Side-chain replacements in a nanobody against a Phyllobacterium recombinase-domain protein

The target was a resolvase/invertase-type recombinase catalytic domain-containing protein from Phyllobacterium.

Target sequence: MESILLMIAIDFHEQARREVERLATARTKLKAAGVECRLIDRRLTTAREIEWRLREELLRCPVRTTQDAATKAVHLRQALKHDETTSEASERSL

Starting nanobody, numbered sequentially along the chain: QVQLVESGGGLVQAGGSLRLSCAASGLTIYIIAMAWFRRAPGKEREFVAAIYTRRGPTYYADSVKGRFTISRDHAKNTVSLQMNSLRPEDTAVYYCAAPFLFAGRGIRDEGAYDYWGQGTRVTVSA

Structure prediction before any mutation:
Amino acid sequence: MESILLMIAIDFHEQARREVERLATARTKLKAAGVECRLIDRRLTTAREIEWRLREELLRCPVRTTQDAATKAVHLRQALKHDETTSEASERSL
Amino acid sequence: QVQLVESGGGLVQAGGSLRLSCAASGLTIYIIAMAWFRRAPGKEREFVAAIYTRRGPTYYADSVKGRFTISRDHAKNTVSLQMNSLRPEDTAVYYCAAPFLFAGRGIRDEGAYDYWGQGTRVTVSA
């Protein structure tokens, strides 16, 4: 039961991460085309906030087995890798 | 941010069937689960069924298990409740509900749900 809840939390966080990537990519294309980006910047800000909240919920998700702990860690490591490719300024000690 | 609209209610004789639908709009990519609750006249709202929207188990109240089936439309913005072998005690207003951003709360718990539809009436005559 708890392993399935962890997998669901991972799935939703991954979906939120992908939405941030989708919007960031779209913003890059609009900027290159000289199009005003105000609307997409607002959507991107919202998407990043939601991704961060889902990341926090995932961090607090309990794990019962070594396998689940490893699965959670692999997913979070991938999320950190993407943060470094899309933003260098987000490193904070919290 | 999310709007939920139920449909499919109506009058049906005992032993009959109905299919309810719940259409979600807005920021639906963040909805982890969807559920059906019902309120019979003079009673408190009670859990009926729930489903995780991407994958995971389904849940049913004991009173409907084996008769009702919750499912997700492939379109992913619609959840359905197939109600078979209906009984007069199934008469109620049926509500669709969804949480926002919370994992780990009880999926059967009314308090876990942030968004609610207006409800659709189901009347089962004897």

All structures and effects described here were predicted by computation, and none was measured.

The first design made the replacement G104→F in the nanobody's CDR3, and the predicted effect was positive. The starting nanobody had no reliable placement on the target, whereas the new phenylalanine lay against target M1, L5 and A9. Glycine has no side chain to offer such a nonpolar patch, so the ring probably gave the loop a hydrophobic anchor. This design became the running best.

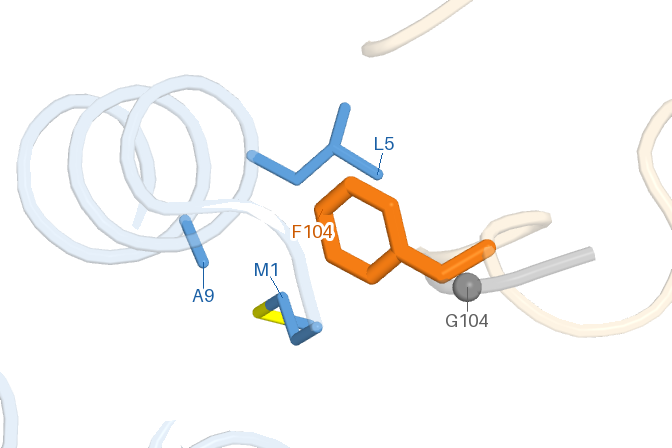
G104→F beside target M1, L5 and A9, with the old residue in gray, the new one in orange and the target's residues in blue. Only one of the repeated predictions is pictured each time, with dashes for its possible hydrogen bonds; a bond that most other predictions lack is treated as absent in the text.

The next design combined I29→L and Y30→M in CDR1 with Y52→F and G56→M in CDR2. The predicted effect was strongly negative, and no dependable complex emerged. In the running best, binder I29 had touched target E19 and hydrogen-bonded through its backbone to Q15. Binder Y30 had met target I50, Y52 had rested against target L5 and I8, and G56 had grazed target I4 and I8. With both loops altered, no single replacement could be blamed.

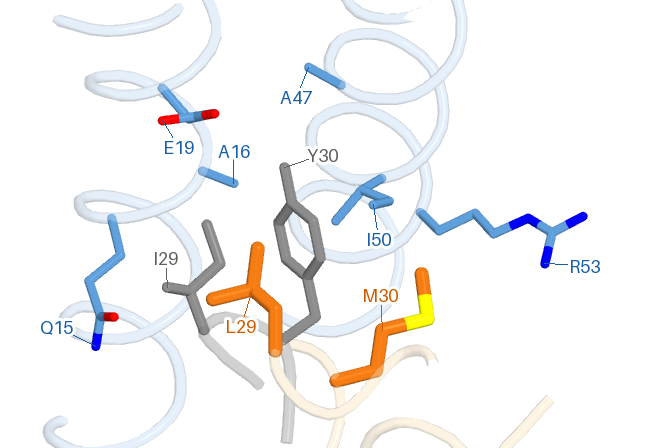
Y30→M and I29→L with target Q15, A16, E19, A47, I50 and R53.

Making I32→P, Y52→F, P57→V and F104→L together also had a strongly negative predicted effect. Binder I32 had contacted target I8 and F12, while the other three residues had all met target L5. The variant could not be placed with confidence. Proline restricts the backbone, so adding one to CDR1 and removing one from CDR2 may have reshaped both loops.

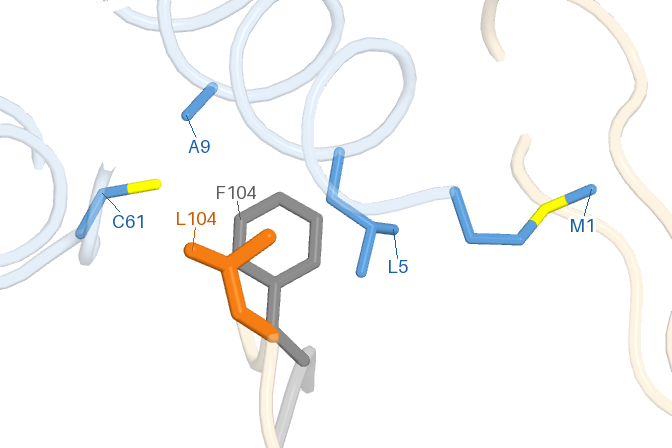
F104→L with target M1, L5, A9 and C61.

For I32→R, Y52→P, R54→K and F102→E, the predicted effect was large and negative, leaving the binding mode unresolved. Binder R54 had lain against target F12 and hydrogen-bonded to Q15, and binder F102 had covered target L54 and E57. A glutamate at 102 could have been repelled by E57, and an arginine at 32 would have brought charge to the nonpolar target I8 and F12. Neither explanation was tested separately.

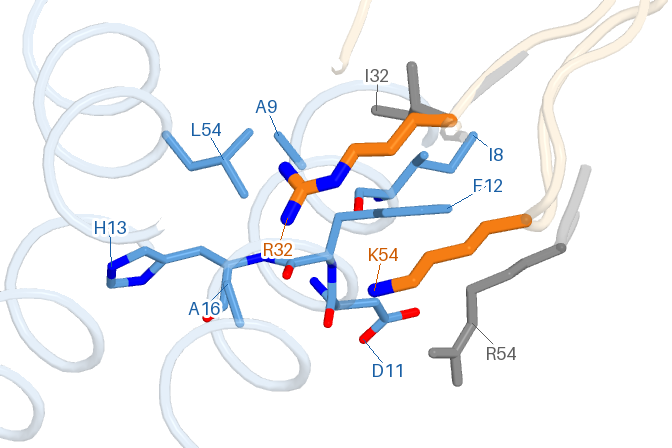
I32→R and R54→K laid onto the earlier pose, near target I8, D11 and F12.

A design carrying I29→F, Y30→N, Y52→F and F104→L had a sharply negative predicted effect. No credible arrangement replaced the earlier contacts of CDR1 with target Q15, E19 and I50, or those of binder Y52 and F104 around target L5. Small, polar asparagine was plausibly a poor substitute for a tyrosine ring against I50, though the other replacements could have contributed.

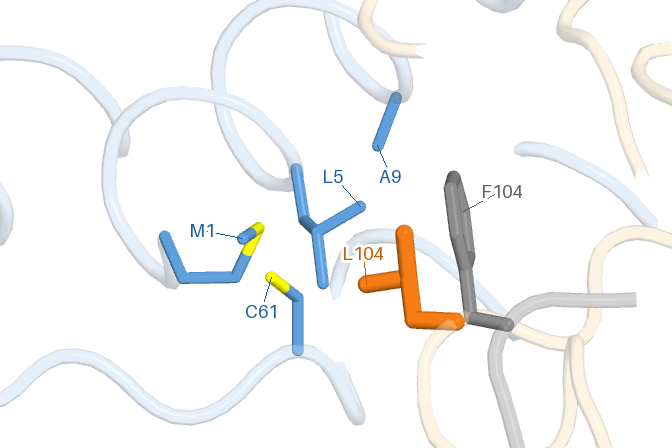
F104→L beside target M1, L5, A9 and C61.

The replacements I29→Y, Y52→F, F104→L and R105→E came next, with a strongly negative predicted effect. Binder R105 in CDR3 had formed a salt bridge with target E57, which glutamate could not reproduce. The same design enlarged the residue beside target E19 and trimmed those beside target L5. Its position on the target was uncertain, and the share owed to the charge reversal was unknown.

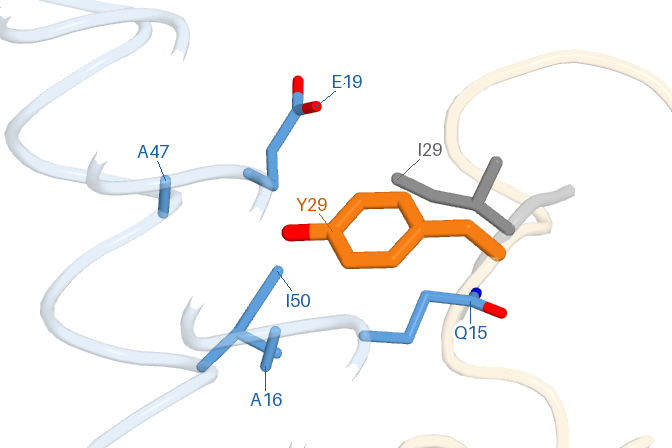
I29→Y with target Q15, A16, E19, A47 and I50.

Another design joined I32→L in CDR1 to P99→L, A103→P and D109→N in CDR3, and its predicted effect was positive. Binder L32 kept the contact with target F12 but gave up I8. P103 reached target A9, where alanine had made no lasting contact, while positions 99 and 109 had no steady partner before or after. Elsewhere, binder R54 gained contact with target D11, and F104 with target C61.

There were losses too: the salt bridges from binder R55 to target D11 and from binder R105 to target E57 disappeared, as did the contact of binder L101 with target R53. Removing one proline and adding another may have set CDR3 in a more suitable shape, but the gain belonged to the group. All four replacements were carried forward in the new running best.

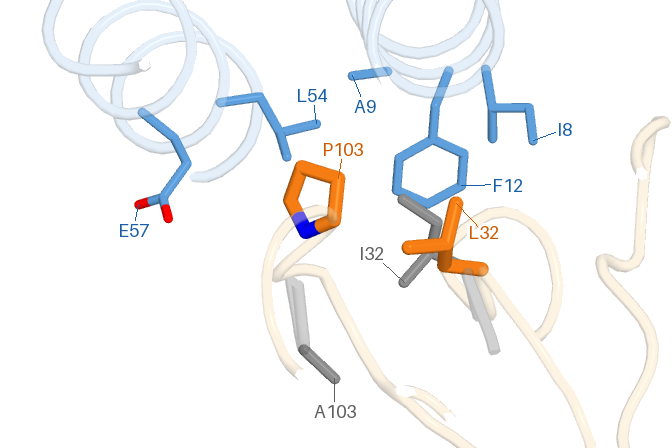
I32→L and A103→P with target I8, A9, F12, L54 and E57.

On its own, Y30→R in CDR1 had a strongly negative predicted effect. The tyrosine had leaned on target I50, and with arginine the nanobody had no convincing placement. A flexible, charged side chain was probably ill suited to a hydrophobic spot previously covered by a flat ring.

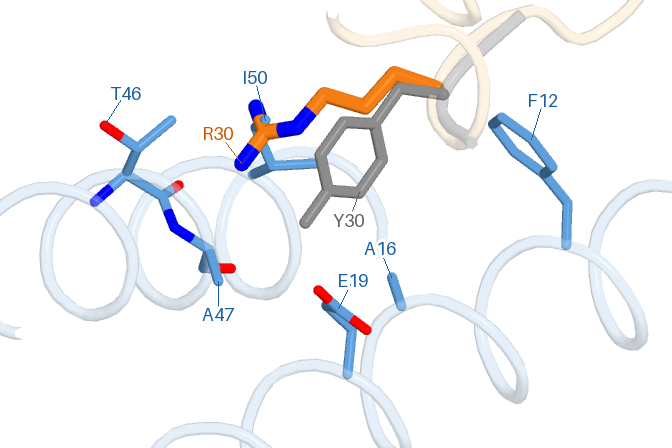
Y30→R laid onto the earlier pose, near target A16, E19, A47 and I50.

With L32→F, R55→E, L101→V and F104→V, the predicted effect was heavily negative, and the nanobody shifted on the target. Binder F32 spread over target I8, A9 and F12, V101 met target R53, L54 and E57 in place of I50, and position 55 stayed peripheral. Binder F104 had spanned target M1, A9, E57, L58 and C61, but valine only brushed E57. Binder Y52 also lost target I8, and R54 moved from target D11 and Q15 toward I8 and F12. The new contacts apparently did not make up for those surrendered.

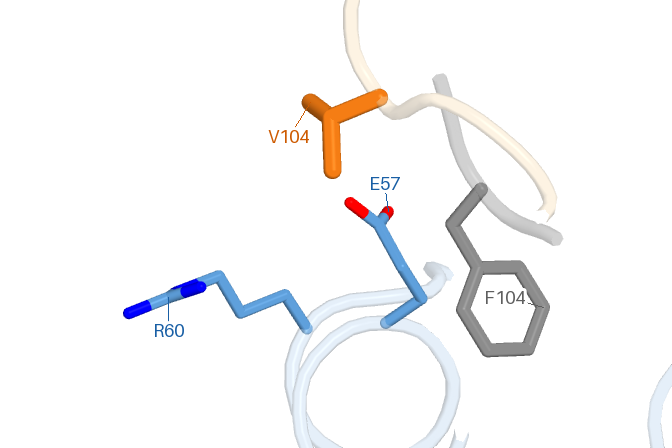
F104→V near target E57 and R60, with the old binder laid onto the new pose.

The combination Y30→W, R55→H, L101→R and F104→L gave a large negative predicted effect. Tryptophan reached target A16, E19 and A47 as well as I50, while H55 lost the arginine's glancing contact with target I8 and D11. Binder R101 left target I50 and sat close to target R53, bringing two positive charges together, and L104 retained only target C61. Repulsion and reduced nonpolar coverage were both plausible causes.

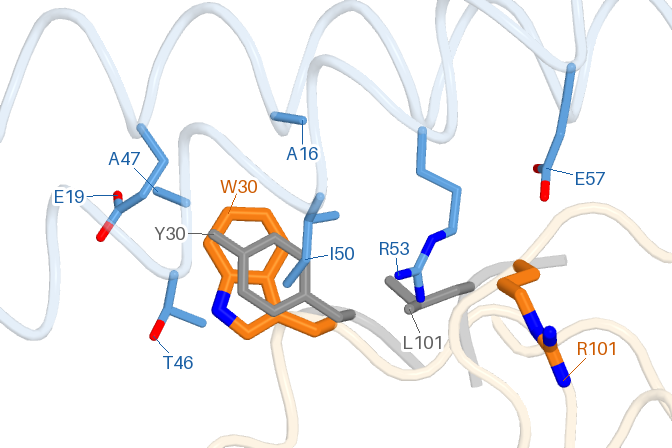
Y30→W and L101→R with target A16, E19, A47, I50 and R53.

F104→L was then made alone, and the predicted effect was negative. Where phenylalanine had touched target M1, A9, E57, L58 and C61, leucine kept only A9. Both side chains are hydrophobic, so the difference probably lay in size and shape: the broad ring could bridge the target's N-terminal segment and the region around L58, and leucine fell short.

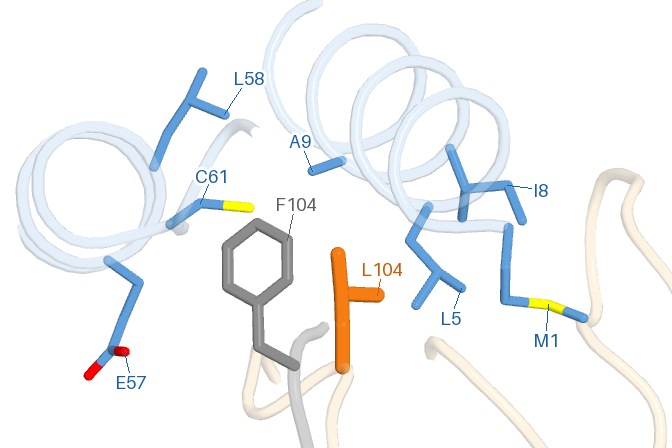
F104→L among target M1, A9, E57, L58 and C61.

The predicted effect of Y30→V, I31→V, R55→N and F104→L was strongly negative, with no trustworthy complex. Binder I31 had only skimmed target F12, and R55 had been similarly marginal at target I8 and D11. Every replacement shortened a side chain, but losing the rings that faced target I50 and the patch around A9 and L58 seemed the likelier cost.

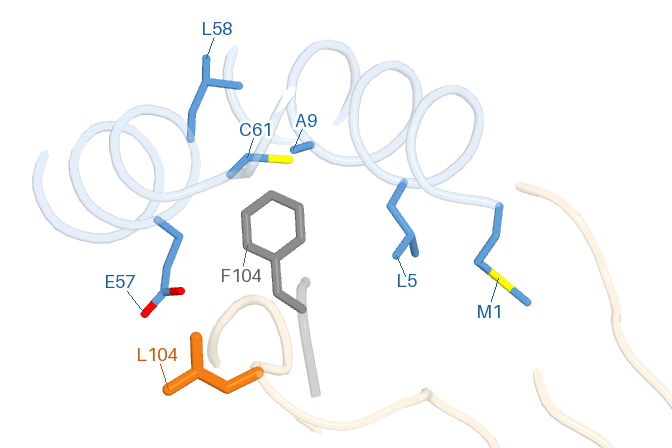
F104→L with target M1, L5, A9, E57, L58 and C61.

The single replacement Y30→F had a strongly negative predicted effect. It removed only a hydroxyl group, and the phenylalanine kept target I50 while adding A16, E19 and A47. These contacts did not explain the result. Even a conservative replacement that touched more of the target could fare much worse.

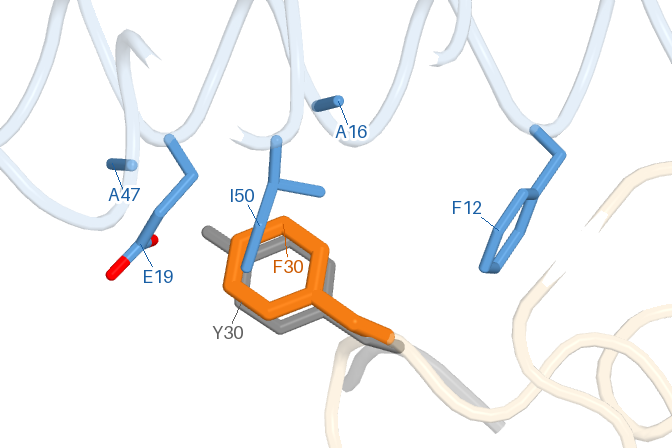
Y30→F with target F12, A16, E19, A47 and I50.

When R105→E was made alone, the predicted effect was strongly positive. In the running best, the arginine no longer bridged to target E57 and had no steady partner, whereas glutamate settled against target M1. Binder Y30 gained target A16, R54 gained target F12 and L101 gained target L54, although P103 lost target A9.

The glutamate formed no salt bridge, so the benefit may have come from a subtle reseating of the loops. The same replacement had appeared in a much poorer design, but with three companions and at a stage when R105 still had a salt bridge to lose. E105 was now carried forward in the running best.

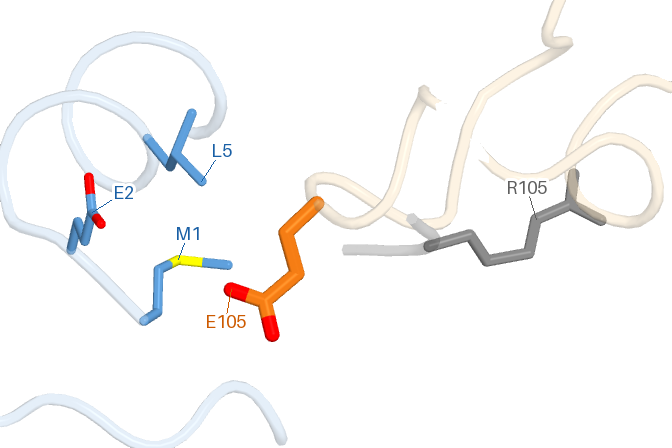
R105→E near target M1, E2 and L5, with the old binder laid onto the new pose.

F102→I in CDR3 produced a large negative predicted effect. The phenylalanine had lain across target R53 and E57, and the isoleucine variant found no well-defined position. Charged residues have nonpolar stems, which a flat ring probably covered better than a compact, branched side chain could.

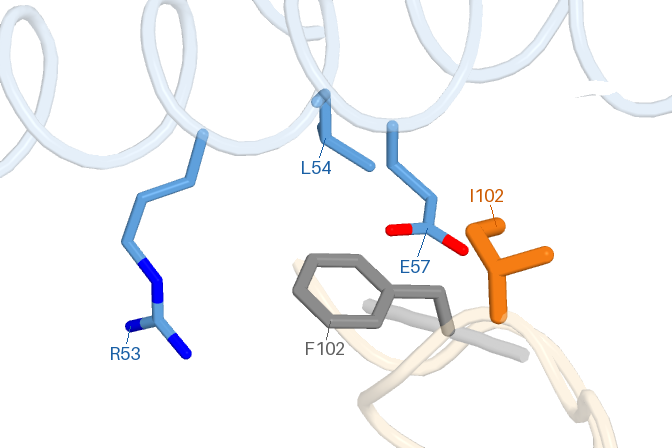
F102→I laid onto the earlier pose, near target R53, L54 and E57.

For I31→L, L32→T, G56→D and F104→L, the predicted effect was strongly negative. Binder position 31 still grazed target F12 and position 32 still rested on it, while D56 lost a faint contact with target I8. L104 held target M1 and A9 but released L54, E57, L58 and C61. Binder R54 and R55 found new neighbors on the target's first helix, but close contacts from binder I29, R54 and L101 to target E19, Q15 and I50, respectively, were lost. Leucine's shorter reach at 104 probably accounted for part of the decline.

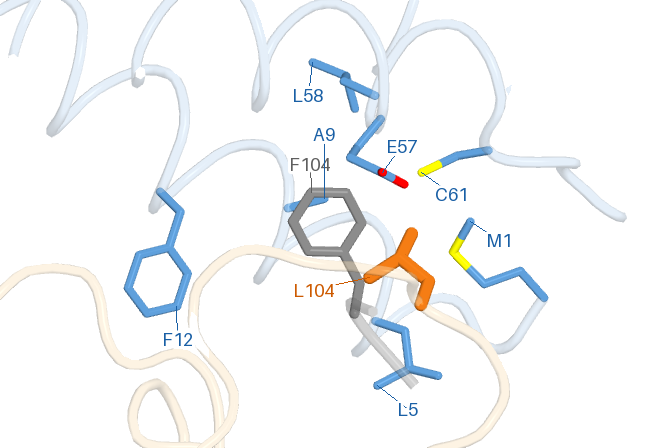
F104→L with target M1, A9, F12, E57, L58 and C61.

Y30→R was tried again, now alongside the inherited E105, and its predicted effect was sharply negative. Tyrosine had been touching target A16 and I50, and arginine once more left the complex unresolved. The same result in two backgrounds supported the inference that arginine fitted this nonpolar site poorly.

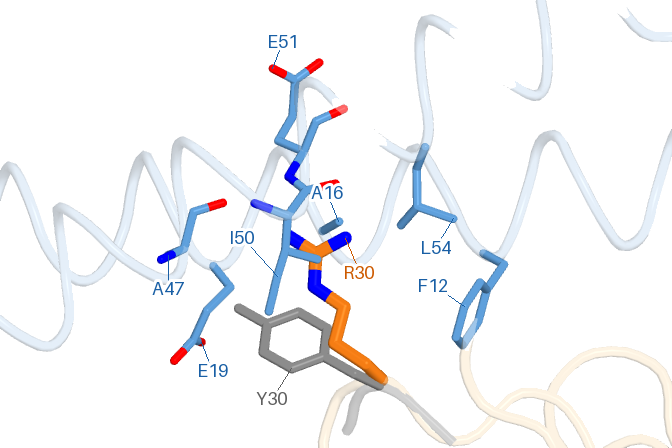
Y30→R laid onto the earlier pose, beside target A16, E19, I50 and E51.

Making I29→F in CDR1 had a strongly negative predicted effect, and the nanobody could not be reliably positioned. Isoleucine had contacted target E19 while its backbone hydrogen-bonded to Q15. Phenylalanine has the same backbone groups, but its bulk may have pushed the loop out of the geometry that bond required.

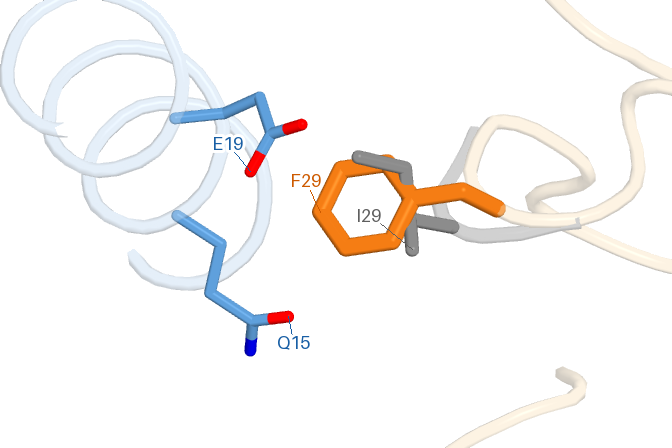
I29→F with target Q15 and E19.

A design with L99→P, F104→L, E105→R and G111→S, all in CDR3, had a large negative predicted effect and no dependable binding mode. Binder L99 and G111 had lacked steady target contacts, so any influence of theirs was probably through loop shape. The other replacements removed the glutamate beside target M1 and the ring that reached from M1 to C61, each of which had been favored when tested singly.

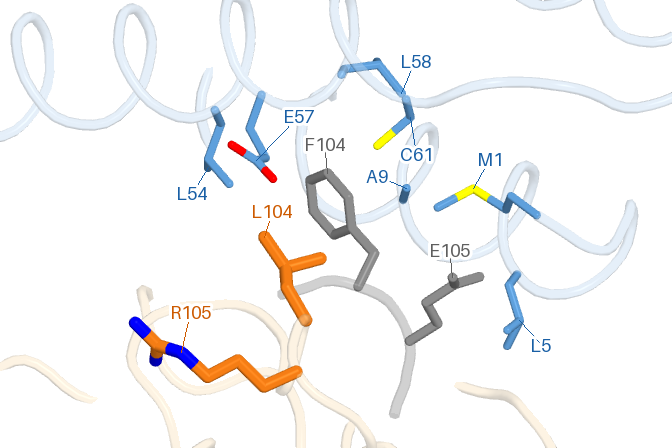
F104→L and E105→R laid onto the earlier pose, near target M1, A9, L54, E57, L58 and C61.

The best design overall carried I32→L, P99→L, A103→P, G104→F, R105→E and D109→N. Relative to the start, their combined predicted effect was strongly positive, and the interface was modelled with confidence.

Its sequence: QVQLVESGGGLVQAGGSLRLSCAASGLTIYILAMAWFRRAPGKEREFVAAIYTRRGPTYYADSVKGRFTISRDHAKNTVSLQMNSLRPEDTAVYYCAALFLFPFEGIRNEGAYDYWGQGTRVTVSA

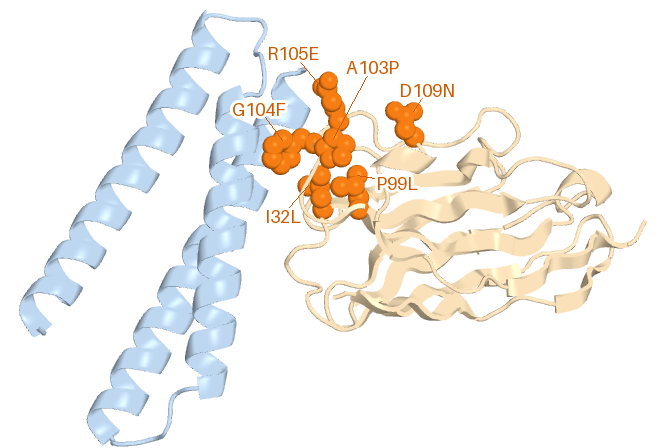
The whole final complex, with the target in pale blue, the binder in pale orange and side chains that differ from the start as orange spheres.

The predictions favored a binder that covered the nonpolar surfaces of two target helices with closely fitting side chains. In CDR3, this meant phenylalanine at 104, spanning target M1, A9, L54, E57, L58 and C61, phenylalanine at 102 across target R53 and E57, and glutamate rather than arginine at 105 beside target M1. In CDR1, it meant isoleucine at 29 by target Q15 and E19, and specifically tyrosine at 30 against target A16 and I50.

The rest of the modelled interface rested on residues never varied alone: leucine at 32 on target F12, leucine at 101 on target I50 and L54, tyrosine at 52 on target L5 and I8, and arginine at 54, with a salt bridge to target D11 and a hydrogen bond to Q15. The predictions disfavored smaller aliphatic residues at 102 and 104, phenylalanine at 29, and arginine or phenylalanine at 30. Less directly, they argued against placing a positive charge beside target R53.